The target is the plasmid recombination protein of Oenococcus oeni.

Target sequence: MYKLVLHVKHFKKGNLSKLENHNSRRYLHDNNKNIRPELSKNNIQFIDHKGTLTQDVKARTNQRSNNKRAIRRDANLISEIVVGADDKYFQTLTDQKKIDFGRTATKLIQERYGKENALRSYLHLDEVDDNGIQHPGLHVDLVPMTKNG

Starting binder sequence: SNESFTNELILIPDGIDATAIFKVTTVRKDDDDVSIERVEFKLRIPGYKEMSLDELRALLVRFVDGIGSDKISEEQRDGLLLLVDMLIAMLQ

Predicted starting complex, target first:
């Protein structure tokens, strides 16, 4: 049996620094106890970036304002897609194949939601439960837009 | 809000021993400008090897496109279609 889990978190005017600090492992709050900081060097980012997440959201929003105004104050500033799969699937993969999965999933998300809207993509390889089982996860942070091409 | 609403949509294709379960859960949290929308996709396919991945993808896409707008939002439909493409990539 194959199980894929995807969930979307919408951040309207929340603390984007907290999101970025957690995903980059720079600062961890009351967080997932399975994170093993000594393994965080193995995490992969698939999207290069220059600024903070807040700066990059603002830059993308300003880029669009000539053609379309920013939507209401209660609109999402960031949608985060989190992808996980059945542990049996990832246990059968080499490290390179886990990276290939993350890269492919990132490309599929970029194709569906717009490459310029995808600001961050993190493959977390540093989560290991008490039984020693790894739980890889992909986090992609997007500026939302009209999905009709 | 702490409201949760779940739709479970089941596809049982004719002529193969397969079951696709599309579980769509909406959870709303009103804390700190965060809302959470969760889409789960479970697939049991003991017989999928009797069809090509292109045929499987087309079957799943057709099912998802056929789900009524009274049952899922367009954002949820996009999430399900994304999950279908990810599943096909996993099976390659």
């Amino acid at each position: 049996m194959y199980k894929l889990v995807l969930h979307v978190k919408h951040f309207k005017k929340g603390n984007l620094s907290k999101l970025e600090n957690h995903n980059s492992r720079r600062y961890l709050h009351d967080n997932n106890k399975n994170i093993r900081p000594e393994l965080s060097k193995n995490n992969i980012q698939f999207i290069d970036h220059k600024g903070t997440l807040t700066q990059d959201v603002k830059a993308r929003t300003n880029q669009r304002s000539n053609n379309k105004r920013a939507i209401r104050r209660d609109a999402n500033l960031i949608s985060e897609i989190v992808v996980g799969a059945d542990d049996k699937y990832f246990q059968t993969l080499t490290d390179q194949k886990k990276i290939d999965f993350g890269r492919t999933a990132t490309k599929l998300i970029q194709e569906r939601y717009g490459k310029e809207n995808a600001l961050r993509s993190y493959l977390h390889l540093d989560e290991v439960d008490d039984n020693g089982i790894q739980h890889p996860g992909l986090h992609v942070d997007l500026v939302p837009m009209t999905k009709n091409g | 809000s702490n409201e949760s609403f779940t739709n479970e949509l089941i596809l049982i294709p004719d002529g193969i021993d397969a079951t696709a379960i599309f579980k769509v859960t909406t959870v709303r949290k009103d804390d700190d400008d965060v809302s959470i929308e969760r889409v789960e996709f479970k697939l049991r396919i003991p017989g999928y090897k009797e069809m090509s991945l292109d045929e499987l993808r087309a079957l799943l896409v057709r099912f998802v496109d056929g789900i009524g707008s009274d049952k899922i939002s367009e954002e949820q439909r996009d999430g399900l279609l994304l999950l279908v493409d990810m599943l096909i990539a996993m099976l390659q």

All structures and binding effects described here are a model's predictions, not measurements.

## Mutant 1: S4T, I36V, E37F

The S4T/I36V/E37F variant is predicted to bind far more tightly than the starting sequence, and becomes the parent sequence. Binder position 37, in strand 3, hydrogen-bonds backbone to backbone with target Val8. Phe37 keeps that bond and adds side-chain packing, plausibly because a ring suits valine better than a carboxylate does. Binder Val36, like the isoleucine before it, only grazes the target, and position 4 in strand 1 stays clear. Phe37 is the likeliest contributor, although it is not tested alone.

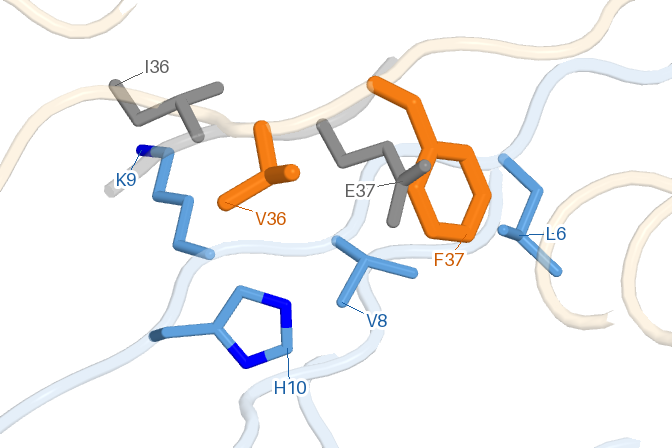
E37F and I36V near target Leu6, Val8, Lys9 and His10, with old side chains gray, new ones orange and target residues blue. These views use one predicted model apiece and draw its polar contacts as dashes; the description keeps to bonds found in a majority of the models.

## Mutant 2: D32S, S35R, R44V

Versus the parent sequence, D32S/S35R/R44V is predicted to bind far worse. In binder strand 3, Arg35 gains backbone pairing and packing with target His10, but Val44 loses the arginine's contact with target Met1. Loop residue Ser32 gives up a faint touch on target Asn15. Loosening the strand's far end may outweigh the gain, though the contacts do not clearly explain so large a drop.

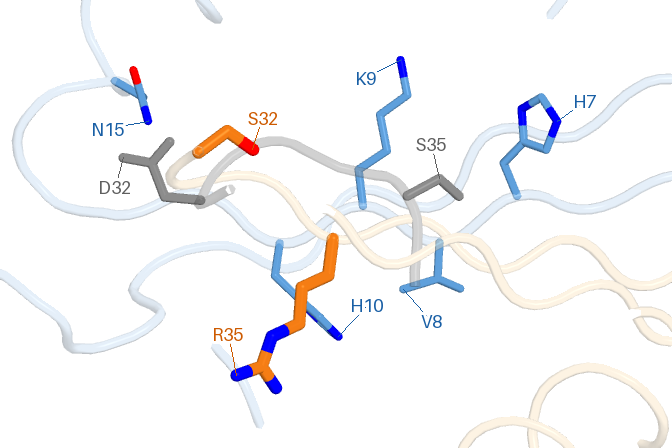
S35R and D32S with target His7 through His10 and Asn15.

## Mutant 3: D78I, M86Q

D78I with M86Q is expected to weaken the complex greatly. Both sit in binder helix 2. Ile78 trades a salt bridge to target Arg112 for nonpolar contact with Ile109, Arg112 and Tyr113. Gln86 keeps target Leu4 and Phe101 and reaches Tyr89, but leaves Thr104, Ala105 and Leu108. The binder also repositions, losing backbone bonds to target Leu6 and Val8. That disrupted pairing may matter more than either side chain's own contacts.

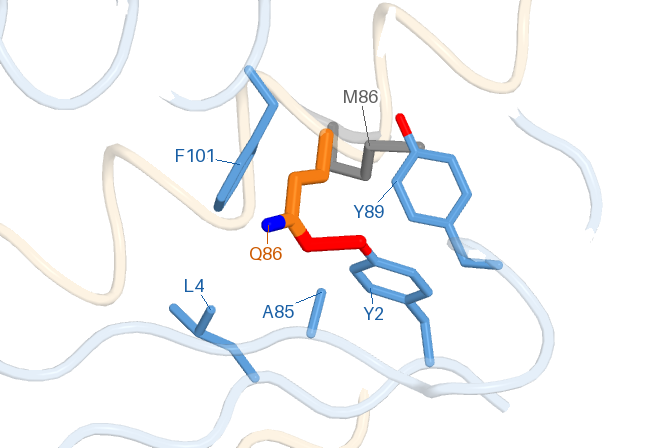
M86Q, with the old binder laid onto the new pose, near target Leu4, Tyr89 and Phe101.

## Mutant 4: L81W, M86I, M90F

The modelled L81W/M86I/M90F complex is much weaker than that of the parent sequence. Along binder helix 2, Trp81 hardly reaches target Arg112, which leucine rested against. Ile86 and Phe90 both lose target Leu4, and Phe90 also leaves Tyr89 for Leu93 and Lys97. Branched or rigid side chains may fit this hydrophobic surface less well than flexible methionines do.

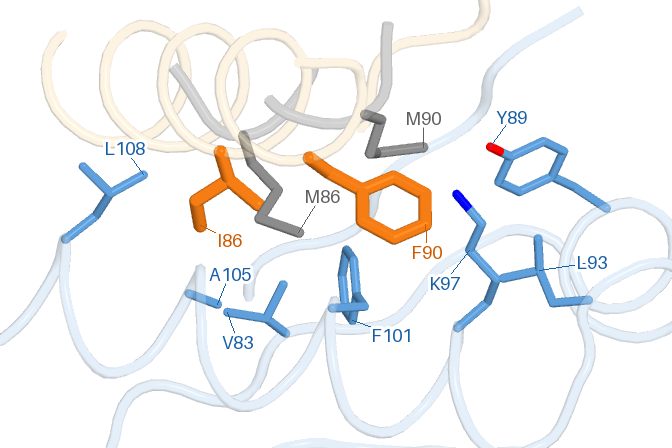
M86I and M90F among target Val83, Tyr89, Leu93, Lys97, Phe101, Ala105 and Leu108.

## Mutant 5: I45E, M90K, L91F

Relative to the parent sequence, I45E/M90K/L91F has far worse predicted binding. In binder strand 3, Glu45 turns a glancing contact with target Tyr2 into a hydrogen bond, and in helix 2 Phe91 meets that tyrosine as leucine did. Lys90 keeps target Tyr89 and Phe101 but loses Leu4. Crowding around Tyr2 or a positive charge beside those rings could be responsible, but the edits cannot be separated.

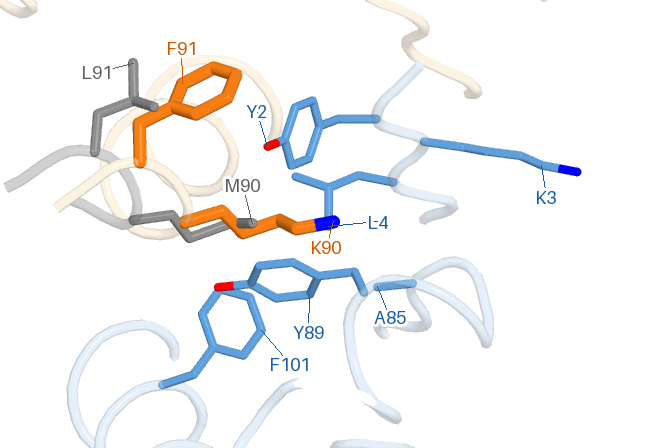
M90K and L91F near target Tyr2, Leu4, Tyr89 and Phe101.

## Mutant 6: F37H, L82Y

F37H with L82Y is expected to destabilize the complex substantially. Binder Leu82 nestles among target Leu6, Leu108 and Ile109, whereas Tyr82 lies against Val8, Ile81, Tyr113 and Leu142. Binder strand 3 slips by two residues, so His37 pairs with target Leu6 instead of Val8. Tyrosine may be too large for the leucine's niche, though the more polar histidine could also promote the slip.

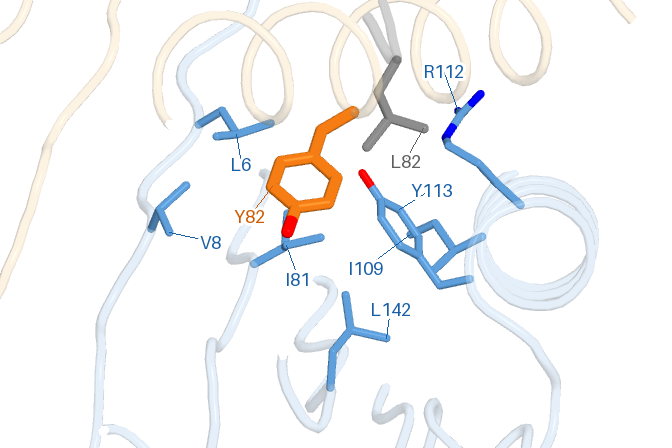
L82Y with target Leu6, Val8, Ile81, Ile109, Arg112, Tyr113 and Leu142.

## Mutant 7: L83F, L87V

The L83F/L87V variant is computed to bind far less tightly than the parent sequence. In binder helix 2, Phe83 covers target Leu4, Val5 and Leu6, as leucine did. The shorter Val87 loses target Tyr2 and only brushes Leu4, while binder Val39 loses its packing against target Leu6. Enlarging one leucine and shortening the other probably spoils the fit against the target's strand.

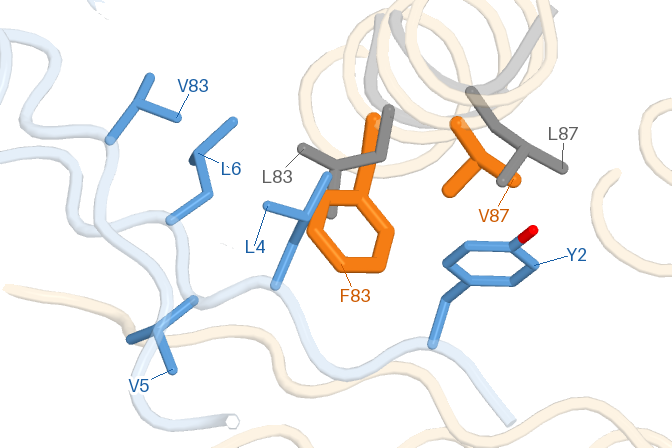
L83F and L87V beside target Tyr2, Leu4, Val5, Leu6 and Val83.

## Mutant 8: F37M, F41L, A89D

Versus the parent sequence, F37M/F41L/A89D is predicted to bind about equally well, and is not kept. Binder Met37 preserves both backbone bonding and packing with target Val8, suggesting that a ring is unnecessary there. Leu41, in the same strand, retains the backbone bond to target Leu4. In helix 2, Asp89 meets target Thr104 more fully than alanine did, while binder Asp85 loses its salt bridge to target Arg112.

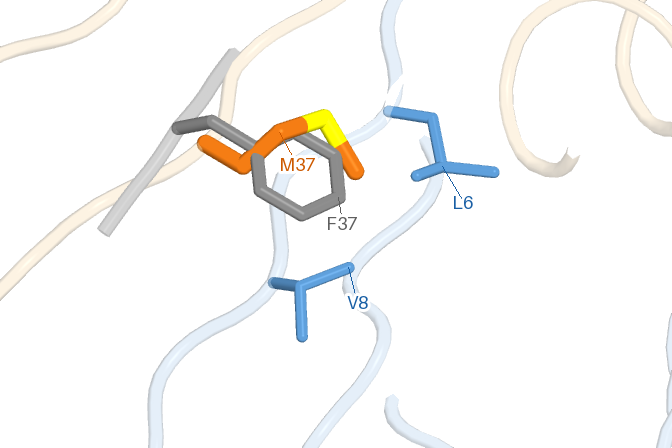
F37M next to target Leu6 and Val8.

## Mutant 9: V39K, M86Q

V39K with M86Q is expected to strengthen the complex, and this mutant becomes the parent sequence. Binder Val39 paired with and leaned against target Leu6, but Lys39 makes no lasting contact. The binder rearranges so that strand 1 replaces strand 3 along the target's strand, with binder Phe5 taking over at target Val8. Lysine may disfavor the old arrangement by being hard to bury against Leu6.

Binder Gln86 keeps methionine's contacts with target Leu4, Phe101 and Ala105, and its amide hydrogen-bonds to the backbone of the latter two. Because M86Q also appears in the much weaker mutant 3, its value seems to depend on the accompanying edit and pose.

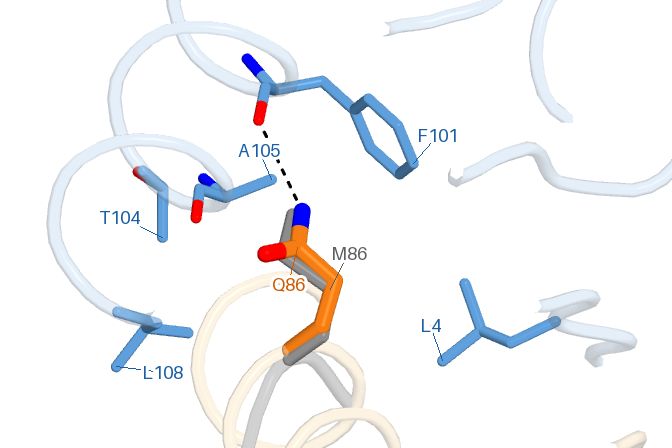
M86Q among target Leu4, Phe101, Thr104, Ala105 and Leu108.

## Mutant 10: N7M, E8L, E75S

The N7M/E8L/E75S variant is modelled as binding about as tightly as the parent sequence, which stays. In binder strand 1, Met7 keeps the backbone bond to target Leu6 and adds packing. Leu8 still touches target Val5, but replaces a salt bridge to Lys3 with nonpolar contact, so gain and loss may cancel. Helix position 75 remains marginal with either side chain.

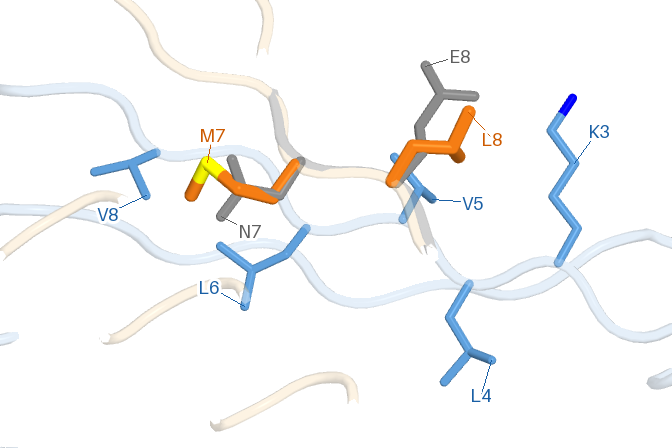
N7M and E8L along target Lys3 through Leu6 and Val8.

## Mutant 11: E75V, D85Q, Q86W

Against the parent sequence, E75V/D85Q/Q86W is predicted to bind far worse. Binder Val75 loses its faint target contacts. Gln85 stays against target Leu108 but, being neutral, forfeits the salt bridge to Arg112. Trp86 keeps glutamine's neighbors and reaches target Val83, yet loses the hydrogen bonds to the Phe101 and Ala105 backbone. Lost polar interactions and added bulk are both plausible causes.

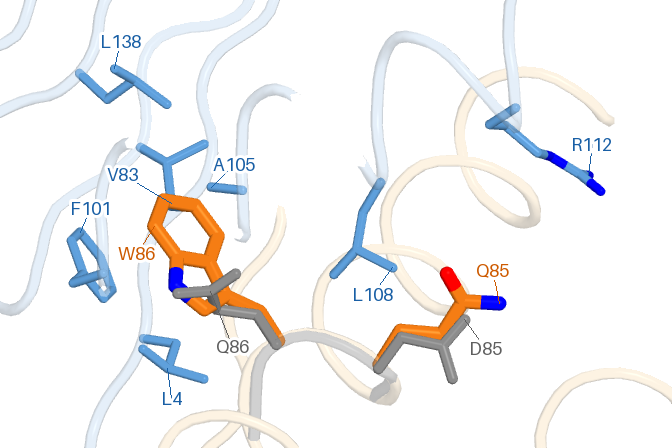
Q86W and D85Q near target Leu4, Val83, Phe101, Ala105, Leu108 and Arg112.

## Mutant 12: L81I, D85A, Q86A

L81I/D85A/Q86A is expected to weaken the complex. Binder Ile81 preserves leucine's contact with target Arg112, but Ala85 cannot form the salt bridge. Ala86 reaches only target Leu4, losing both packing and hydrogen bonds at Phe101 and Ala105. The drop is smaller than for mutant 11, perhaps because underfilling this site costs less than overfilling it.

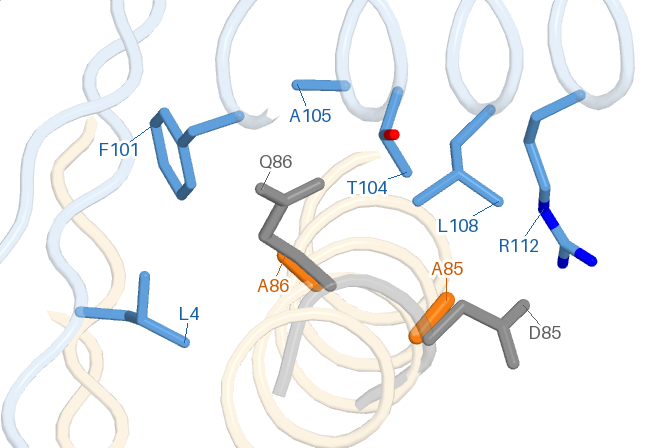
Q86A and D85A with target Leu4, Phe101, Thr104, Ala105, Leu108 and Arg112.

## Mutant 13: E75S, D78Y, L81Q

The predicted E75S/D78Y/L81Q complex is about as tight as that of the parent sequence, which is retained. Binder Tyr78 gives up the salt bridge to target Arg112, stays against Tyr113 and reaches Met145. Binder Gln81 keeps contact with Arg112 and adds a hydrogen bond, possibly compensating. Ser75 again contributes little contact.

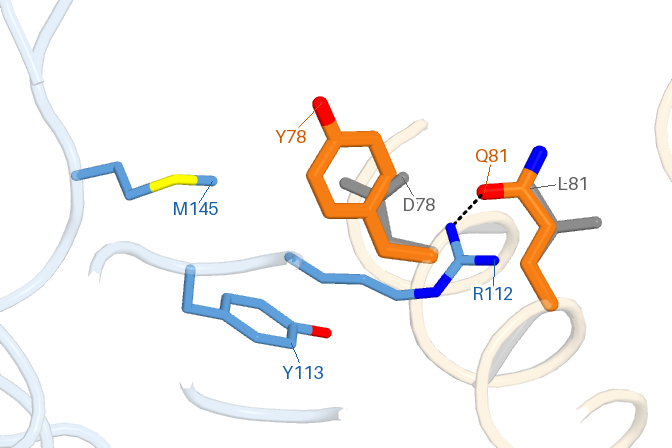
D78Y and L81Q beside target Arg112, Tyr113 and Met145.

## Mutant 14: T4S, Y48F, D78T

Compared with the parent sequence, T4S/Y48F/D78T is predicted to bind about equally well, and is not carried forward. Binder Ser4 touches target Lys9 as threonine did, and loop position 48 stays off the interface. Thr78 rests against target Arg112 and Tyr113 without a salt bridge. Together with mutant 13, this suggests that the charge at binder position 78 is dispensable in this pose.

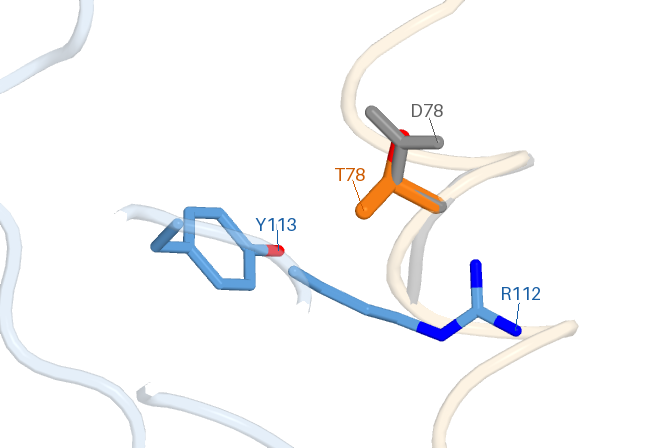
D78T next to target Arg112 and Tyr113.

## Mutant 15: N7L, L11P, M90E

N7L/L11P/M90E is expected to leave binding essentially unchanged, so the parent sequence stands. Binder Pro11, which lacks a backbone NH, loses leucine's pairing and packing with target Tyr2. Strand 1 slides by two residues, with Leu7 pairing with target Leu4 instead of Leu6, and binder Glu3 with target Val8. Binder Glu90 loses target Leu4 but keeps Phe101 and hydrogen-bonds to Tyr89. These replacement bonds may offset the losses.

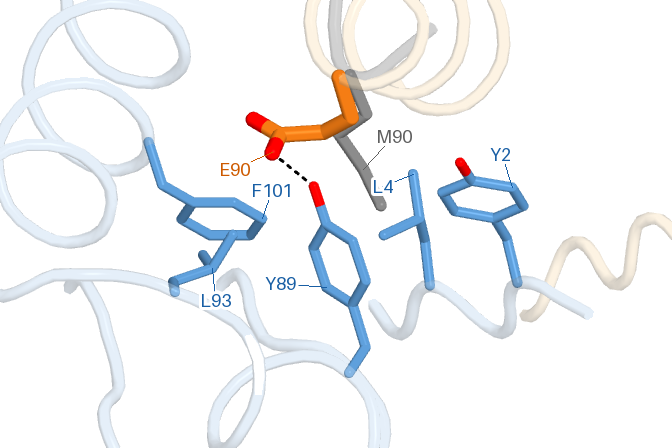
M90E near target Tyr2, Leu4, Tyr89, Leu93 and Phe101.

## The resulting design

Mutant 9 is the best design overall, carrying S4T, I36V, E37F, V39K and M86Q. Its modelled interface is confident, and it is predicted to bind far better than the starting sequence.

Final binder sequence: SNETFTNELILIPDGIDATAIFKVTTVRKDDDDVSVFRKEFKLRIPGYKEMSLDELRALLVRFVDGIGSDKISEEQRDGLLLLVDQLIAMLQ

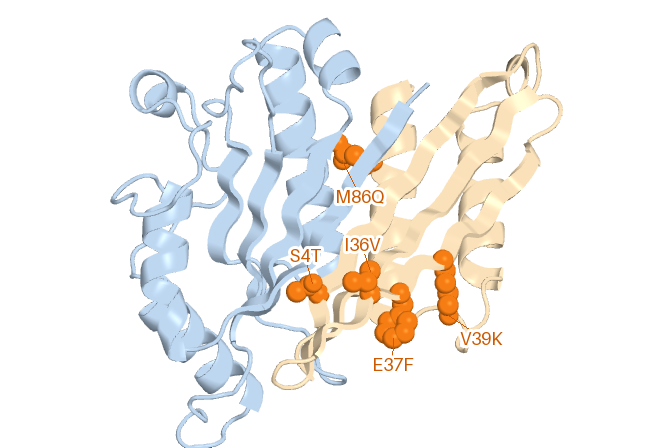
The final complex, with the target pale blue, the binder pale orange and side chains that differ from the start as orange spheres.

## What this target wants

The predictions favor a binder strand that pairs with the target's backbone from Tyr2 to Val8. Here binder Phe5, Asn7, Leu9 and Leu11 supply that pairing, with hydrophobic side chains covering target Val8 and Tyr2. Which strand does the job, and in what register, can vary.

They also favor a helix alongside, with leucines at binder positions 82, 83, 87 and 91 covering target Tyr2, Leu4, Leu6, Leu108 and Ile109. In the final pose, position 86 suits glutamine, which both fits against and hydrogen-bonds to target Phe101 and Ala105. Asp85, facing target Arg112, appears worth keeping. Position 90 suits methionine against target Tyr89 and Phe101, or glutamate in the setting of mutant 15. Binder positions 7, 8, 75 and 78 tolerate some variation.

The predictions disfavor aromatic replacements along the helix's hydrophobic face, shortened side chains at 86 or 87, and lysine at 90. Each was tried alongside other edits, so these cautions are inferences about individual positions.